Designing a nanobody against a D-alanyl-D-alanine dipeptidase

The most distinctive residue of this site is a loop tryptophan, the second of a consecutive pair, with a broad ring for a binder to lean on. It belongs to a D-alanyl-D-alanine dipeptidase from Actinomycetes, and the binder is a 122-residue nanobody. All structures and binding outcomes here are computed, not measured.

Target: MTRIAHVPIRESGEELLDVAVSSPVAVAVPTLLRRGVVDRLVVAQSMLPRDVRLLVVDGYRPGDPDGPDADPSHPTGGAVDLMLSVGGAVDLPVPAGGLAATLPRCCADTSPVPAPPTARLMVTALTAAGLVNSPTRWWHWSYGDRFWAFASGAPHARYGPVPPTR

Starting nanobody: QVQLVETGGGLVQAGGSLRLSCAASGNISSFDAIGWYRQAPGKQRELVAAIFRTGVTGYADSVQGRFTISRDNAKNAVYLQMNSLTPEDTAVYFCNAIRANAEDPLGDIEYWGQGTQVTVSS

The two are predicted to dock like this:
């Protein structure tokens, strides 16, 4: 059994970019992401209807090397937390099952809790752009980190942790 | 192990307001998201409001404009201000928090409170 922690990293050296400065992707708060993630968000946004916009809620956050609950993804700059903005209003694209709910998948959605129509749009666009979704945190999408490499079958991650600036 | 405890529920007349509190035994700034859910008798549990680590909030359509979620990291608490209540808001309200599982990034760690009853009389 292959564990995510065993996925090798071949660090790309990509810088952390300010999403609002480097792209037209909407942000709710100032957010840094690796270029590969920003580029994929731009692609995904181009696949959505004009009144449906990706909204970045979180991205890079420095690791807590002393914490027992260290986040393996966001410290790399490869993970982004997303919501949607629909007609200018923030949308919760989740089934009523809650924060741990999974987003619907095309053609095989047998979820007991119906999802909003915008959730399917979000999943289709982001998956087509090459991002992978967390199975338990619907807002969490990855590219280039260990989670992405494991889920997509890539031979290595492209992004390792980025130390906090001094 | 984090514990979540809801308070502030009770009986209120339609048109009234209540403020629910969710106190955490651990550091709430460590969670990726915190949400308020409700479950009415015979209905499925539904998410009514969420607040993310960065402070961004989201609301279900049924409560948009009437409910406000907020967080106080210094007091280690999350609140739900409920205004313009109607009998349809009658439910048990639960606080929920979620974070990534450092030992299994495909999973998460999820905590639930015990719930607090809100009853809105006409």
């Amino acid at each position: 059994m292959t564990r995510i922690a065993h996925v090798p990293i071949r660090e790309s050296g990509e810088e952390l970019l300010d999403v609002a400065v480097s792209s037209p992707v909407a942000v709710a708060v100032p957010t840094l992401l690796r270029r590969g993630v920003v580029d994929r968000l731009v692609v995904a946004q181009s696949m959505l209807p004009r009144d449906v916009r990706l909204l970045v809620v979180d991205g890079y956050r420095p690791g807590d090397p002393d914490g027992p609950d260290a986040d393996p993804s966001h410290p790399t700059g490869g993970a982004v937390d997303l919501m949607l903005s629909v007609g200018g209003a923030v949308d919760l694209p989740v089934p009523a099952g809650g924060l741990a709910a999974t987003l619907p998948r095309c053609c095989a959605d047998t979820s007991p809790v119906p999802a909003p129509p915008t959730a399917r749009l979000m999943v289709t666009a982001l998956t087509a752009a090459g991002l992978v979704n967390s199975p338990t945190r619907w807002w969490h999408w990855s590219y280039g980190d260990r989670f992405w490499a494991f889920a997509s079958g890539a031979p290595h991650a492209r992004y390792g942790p980025v130390p906090p600036t001094r | 192990q984090v514990q979540l405890v809801e308070t502030g529920g009770g009986l209120v007349q339609a048109g009234g307001s209540l403020r629910l509190s969710c106190a955490a035994s651990g550091n709430i700034s460590s969670f990726d998201a915190i949400g308020w859910y409700r479950q009415a008798p015979g209905k499925q549990r539904e998410l009514v409001a969420a607040i993310f680590r960065t402070g961004v909030t989201g609301y279900a359509d049924s409560v948009q404009g009437r409910f406000t979620i907020s967080r106080d990291n210094a007091k280690n608490a999350v609140y739900l201000q409920m205004n313009s209540l109607t009998p349809e808001d009658t439910a048990v309200y639960f606080c929920n928090a979620i974070r990534a599982n450092a030992e299994d990034p495909l999973g998460d760690i999820e905590y639930w409170g015990q719930g607090t009853q809100v009853t809105v009389s006409s």

Numbering runs sequentially along each chain, without any antibody scheme. The tryptophan is target W139, and the starting nanobody touches it with A33 in CDR1, F52 in CDR2 and I98 in CDR3. Nearby, the target offers a nonpolar patch (A28, V29, V57, M83) and a mix of charges (D58, R61, D69, D71, R137). Each candidate is built on, and compared with, the best design so far, which I call the reference. Changes are always in the nanobody.

Candidate 1. Against the reference, E to Q at position 103 is predicted to leave binding about the same. The CDR3 glutamate only grazes target R3, and glutamine just brushes M1, T2 and R3. So loose a contact probably makes the charge worth little. The starting design remains the reference.

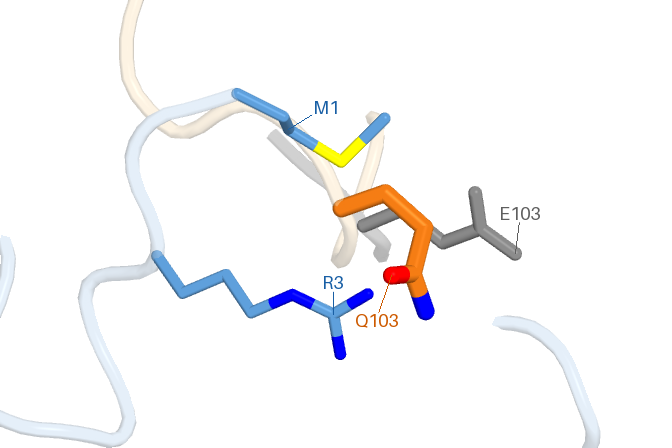
E to Q at position 103 near target M1 and R3, with the old side chain gray, the new one orange and the target's residues blue. Here and below, any dashes link polar atoms that lie close in one sampled model; the text goes by what most predictions agree on, which may be fewer bonds.

Candidate 2. This one combines A to P at position 102 with P to L at position 105, and the computed verdict is inconsequential. Leucine rests on target I4 and P72 as the old proline did, while position 102 goes from packing on A70 to skimming it and P68. Nanobody Y37 loses its packing on target L99, and D108 its hydrogen bond to T136, at no evident net cost. Neither change is kept.

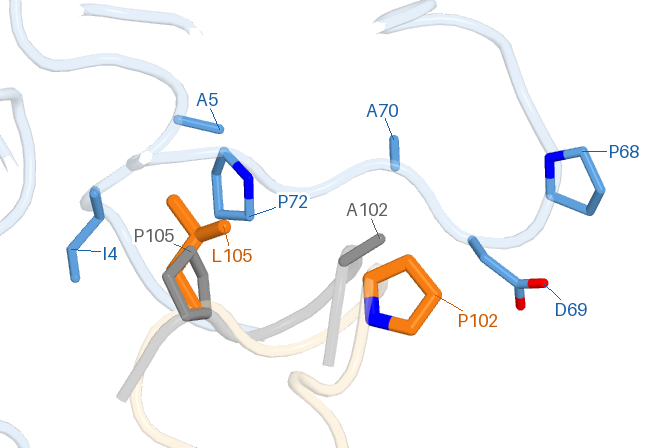
A to P at position 102 and P to L at position 105, with target I4, A5, P68, D69, A70 and P72.

Candidate 3. With the reference as the baseline, A to M at position 33 raises predicted affinity. Alanine touches target L99 and W139, whereas methionine touches only W139, and framework Y37 loses its contacts with target G98 and L99. The contacts alone don't explain the gain, though a long, flexible side chain may fit the ring more closely. M33 joins the reference.

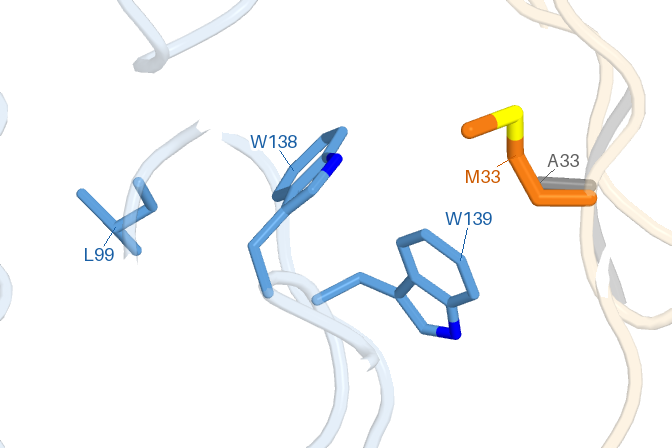
A to M at position 33, with target L99, W138 and W139.

Candidate 4. Introduce V to D at position 56 and you get a large decline in predicted binding. The CDR2 valine sits against target A28, V29 and V57. With aspartate there is no reliable model of the complex, so no new contacts can be described. The likely trouble is a carboxylate giving up its water to face a nonpolar patch. V56 stays.

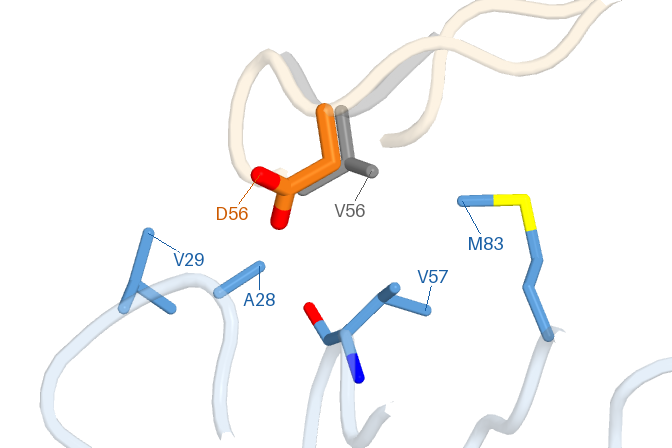
V to D at position 56, with target A28, V29, V57 and M83.

Candidate 5. The variant with T to R at position 57 is judged about equivalent in modelled binding. Both side chains lie at the very edge of target M83 and V90, so the added charge seems to find no partner. Framework Q44 picks up a contact with target V113, but the reference stands.

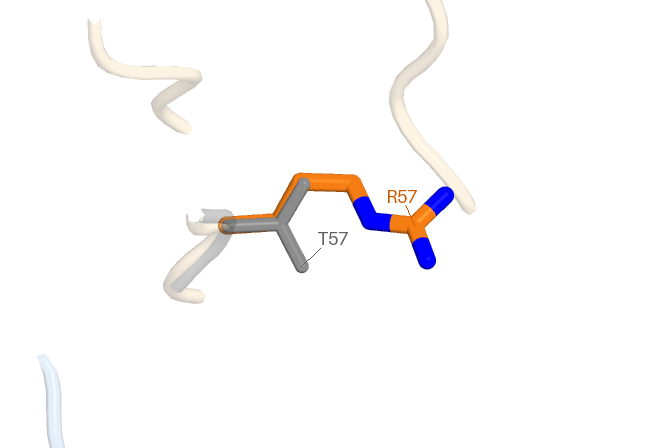
T to R at position 57, with no target residue near enough to be drawn.

Candidate 6. T to V at position 57 is predicted to leave the stability of the complex essentially unchanged. Valine is just as marginal to target M83 and V90, and the same Q44 contact appears. Polar, charged and nonpolar residues all fare alike, suggesting this position is largely outside the interface. T57 stays.

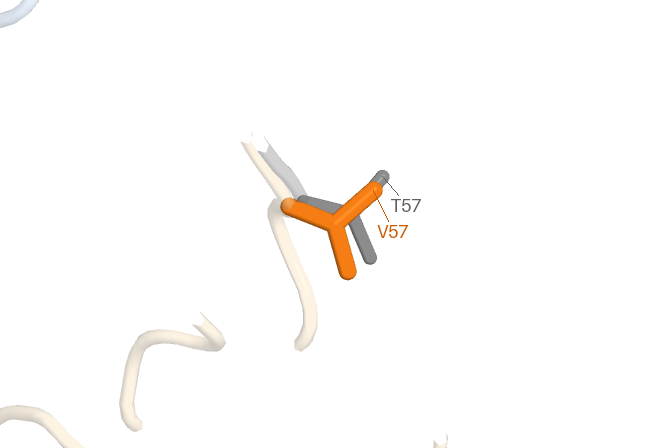
T to V at position 57, with no target residue within drawing range.

Candidate 7. Together, F to W at position 52 and A to F at position 102 are predicted to make a poorer binder. Tryptophan keeps phenylalanine's contacts with target V57, M83, W138 and W139 and adds L92. F102 spreads from target A70 across D69 to P72. The nanobody also shifts, with I98 leaving target R137 and P105 leaving P72, although A100 and D108 gain contacts with R137. Extra bulk may disturb the fit, but either change could be responsible, and both are dropped.

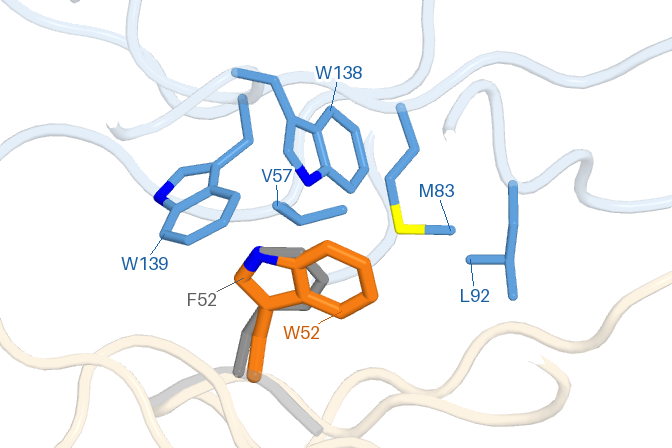
F to W at position 52, with target V57, M83, L92, W138 and W139.

Candidate 8. For M to I at position 33, the computed verdict is detrimental. Both residues lie against target W139, so the contacts don't distinguish them. Since methionine beats both alanine and isoleucine, I infer that reach and flexibility matter here, beyond simply being hydrophobic. M33 stays.

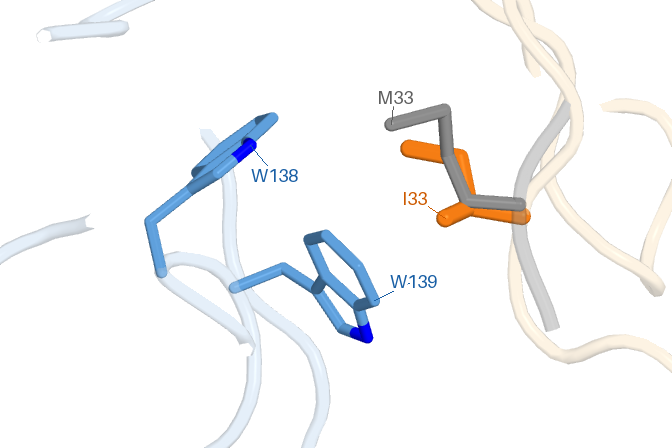
M to I at position 33, with target W138 and W139.

Candidate 9. Pairing D to K at position 32 with A to L at position 102 sharply lowers predicted affinity. D32 forms a salt bridge with target R61 and packs on W139, while tolerating nearby D71. Lysine pairs with D71 instead, loses the W139 contact and faces the positive charges of R61 and R137. L102 touches target A70 as alanine does. New salt bridges from nanobody R53 and D108 don't make up the loss. I suspect the charge reversal, though it isn't tested alone. The reference holds.

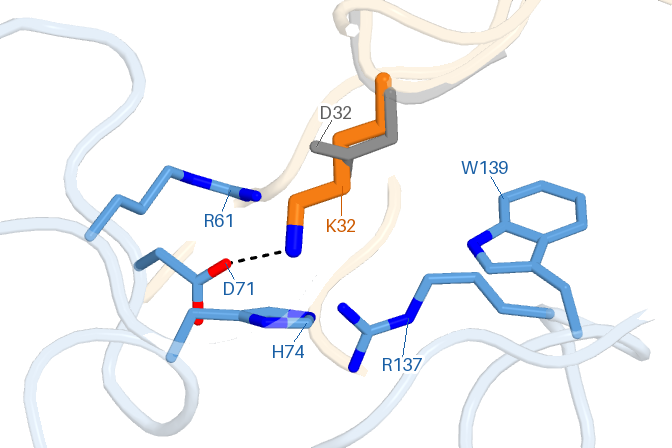
D to K at position 32, with target R61, D71, H74, R137 and W139.

Candidate 10. Introduce G to S at position 107 and you get no real shift in predicted binding. Glycine lightly brushes target T136 and R137, serine only T136, and nanobody D104 gains a contact with target T2. There seems to be room for a small side chain but little for it to do. G107 stays.

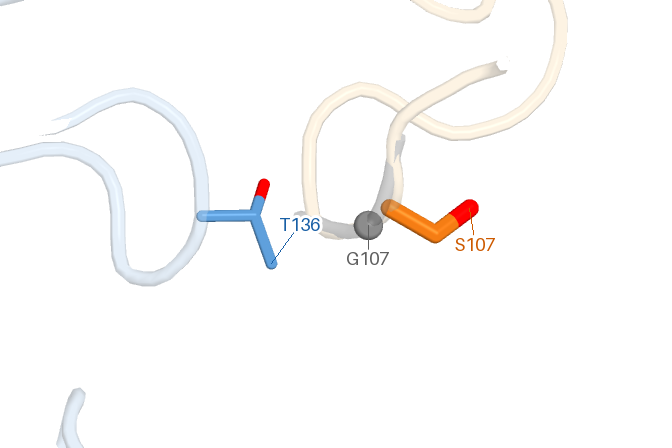
G to S at position 107, beside target T136.

Candidate 11. The variant with S to R at position 30 and T to R at position 54 is judged better in modelled binding. S30 has no stable contact, whereas R30 packs on target D69 and forms a salt bridge with it. R54 retains threonine's packing on target V29 and D58, trades a hydrogen bond to the V57 backbone for one to the P30 backbone, and adds a salt bridge to D58. Each arginine finds an acidic partner, but this comparison cannot divide the credit. Both join the reference.

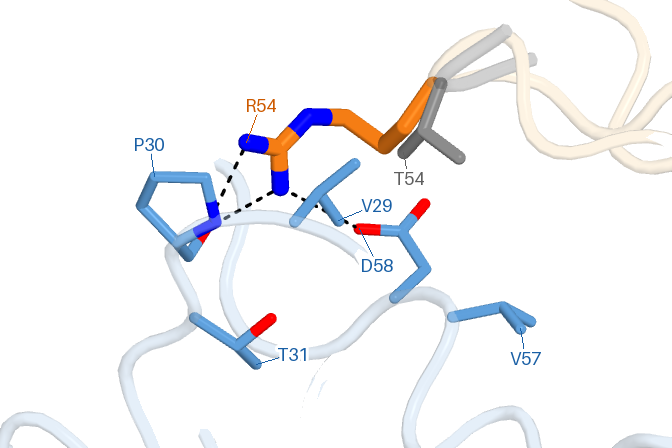
T to R at position 54, with target V29, P30, T31, V57 and D58.

Candidate 12. R to F at position 54 is predicted to destabilize the complex greatly. Phenylalanine still lies against target D58, but the salt bridge, the P30 backbone bond and the V29 packing all go. Nanobody D108 also loses its packing on target T136. A nonpolar ring is probably a poor neighbour for a carboxylate and exposed backbone. R54 stays.

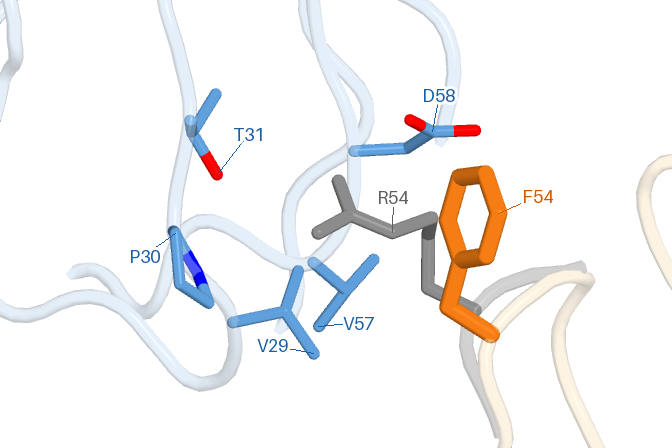
R to F at position 54, with target V29, P30, T31, V57 and D58.

Candidate 13. Against the reference, R to N at position 54 is predicted to give a poorer binder. Asparagine replaces all of arginine's contacts with a hydrogen bond to the backbone of target V57. Elsewhere, nanobody V56 gains packing on target V29, and D108 a salt bridge with R137. The loss is smaller than with phenylalanine, which suggests that hydrogen bonding helps but doesn't replace arginine's length and charge. R54 again stays.

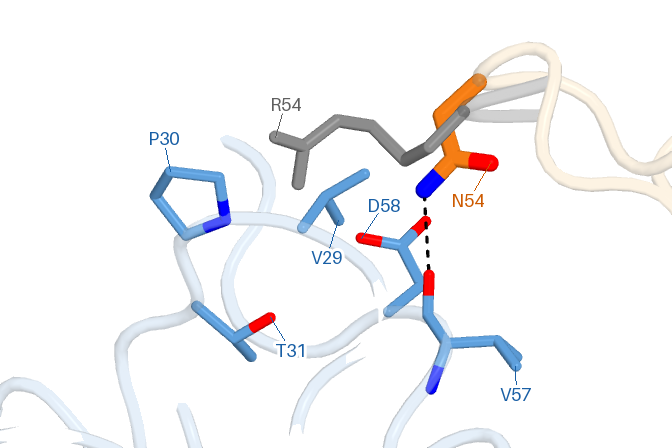
R to N at position 54, with target V29, P30, T31, V57 and D58.

Candidate 14. For I to T at position 98, the computed verdict is beneficial. Isoleucine packs on target R137 and W139, and threonine only on W139. Nanobody V56 gains target V29 and L106 gains P135, while D108 loses its hydrogen bond to T136. Perhaps a smaller, more polar residue beside R137 lets the loops settle better, though the contacts don't establish that. T98 joins the reference.

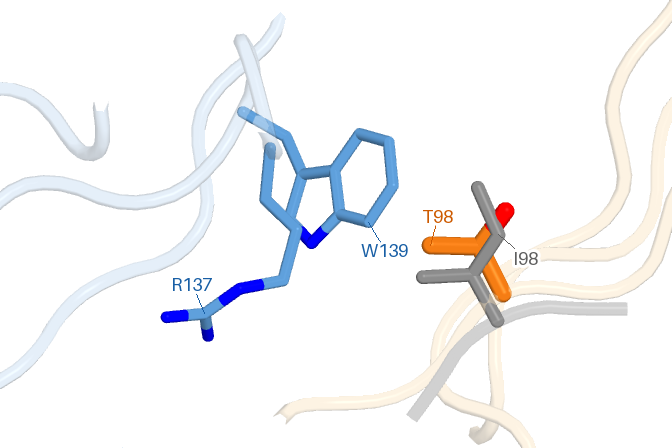
I to T at position 98, with target R137 and W139.

Candidate 15. A to P at position 102 plus D to A at position 108 keeps predicted affinity near baseline. Proline touches target A70 just as alanine does. A108 gives up aspartate's packing on target T136 but hydrogen bonds to it through its own backbone and still touches R137. The carboxylate looks dispensable, at least in this pairing. Neither change is kept.

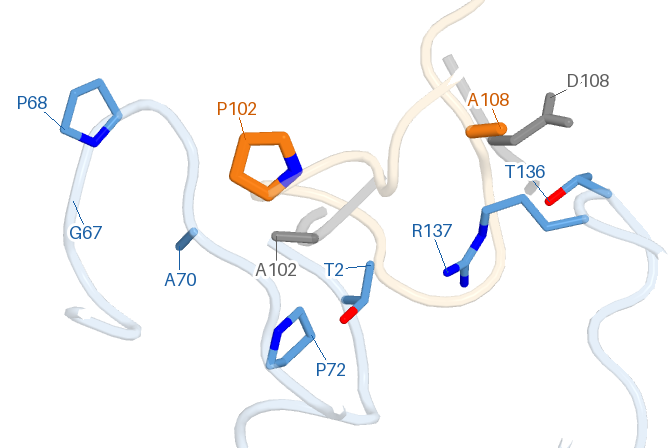
A to P at position 102 and D to A at position 108, with target T2, G67, P68, A70, P72, T136 and R137.

Candidate 16. Introduce P to F at position 105 and predicted binding hardly moves. Both rings rest on target I4 and F147, two helix residues. As with leucine in candidate 2, this surface seems to accept a larger nonpolar group without rewarding it. P105 stays.

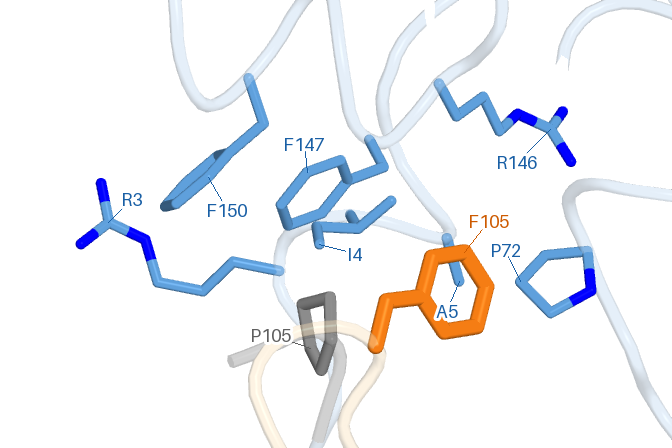
P to F at position 105, with target R3, I4, A5, P72, R146, F147 and F150.

Candidate 17. The variant with D to N at position 32 and L to I at position 106 is judged worse in modelled binding. N32 stays on target W139 and escapes the like charge of D71, but loses the R61 salt bridge. I106 keeps target P135 and gains a backbone hydrogen bond to T136, but loses F150. Nanobody R53 and D108 gain polar contacts, while V56 leaves target V29. Either change could carry the cost, and both are dropped.

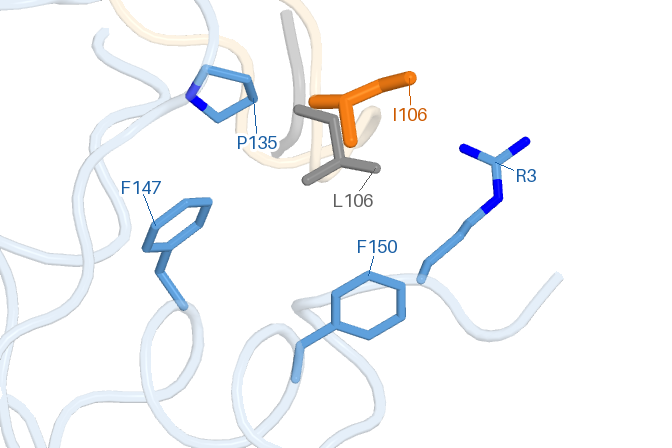
L to I at position 106, with target R3, P135, F147 and F150.

Candidate 18. M to A at position 33 with R to T at position 54 is predicted to destabilize the complex greatly. Both restore starting residues. Alanine still touches target W139. Threonine keeps V29 and D58 but loses the salt bridge, and its hydrogen bond returns from the P30 backbone to that of V57. A new salt bridge from nanobody D32 to target R137 doesn't compensate. The result fits the earlier single changes at both positions, without showing which matters more. The reference is retained.

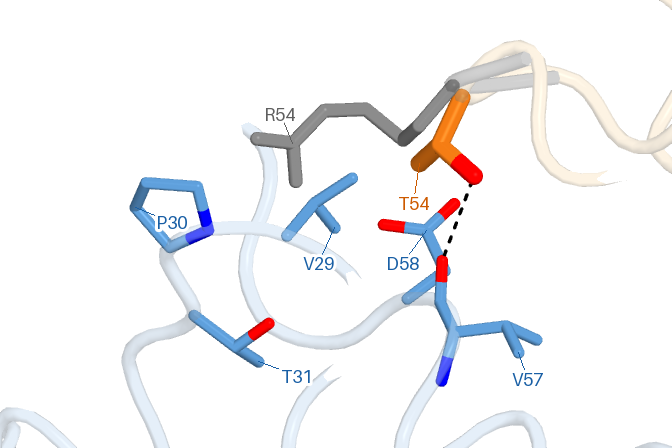
R to T at position 54, with target V29, P30, T31, V57 and D58.

The best design overall is candidate 14, which carries R30, M33, R54 and T98. It is predicted to bind far better than the starting nanobody, and its interface is modelled with confidence.

Final nanobody: QVQLVETGGGLVQAGGSLRLSCAASGNISRFDMIGWYRQAPGKQRELVAAIFRRGVTGYADSVQGRFTISRDNAKNAVYLQMNSLTPEDTAVYFCNATRANAEDPLGDIEYWGQGTQVTVSS

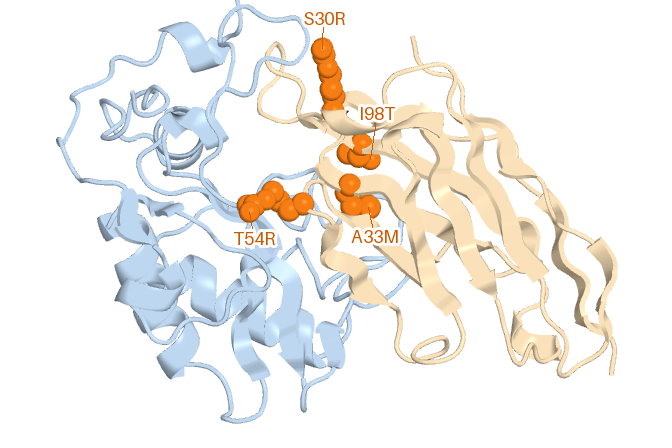
The whole final complex, with the target pale blue, the nanobody pale orange and the side chains that differ from the start as orange spheres.

So what does this target want? Around target W139, the predictions favor flexible methionine at nanobody position 33 over alanine or isoleucine, and small, polar threonine at 98 over isoleucine. F52 lies between the target's tryptophan pair and its nonpolar patch, and V56 covers that patch.

Among the charges, the clearest preference is arginine at 54, reaching target D58 and the P30 backbone. The predictions also favor designs with R30 facing target D69, D32 facing R61 and L106 on P135 and F150, though none of these is tested alone. Positions 57, 103, 105 and 107 look tolerant, with little to gain from the changes tried.

The predictions argue most directly against an acid at 56 and an aromatic ring or short amide at 54. With less certainty, they also disfavor reversing or removing the charge at 32, and enlarging 52 and 102 together.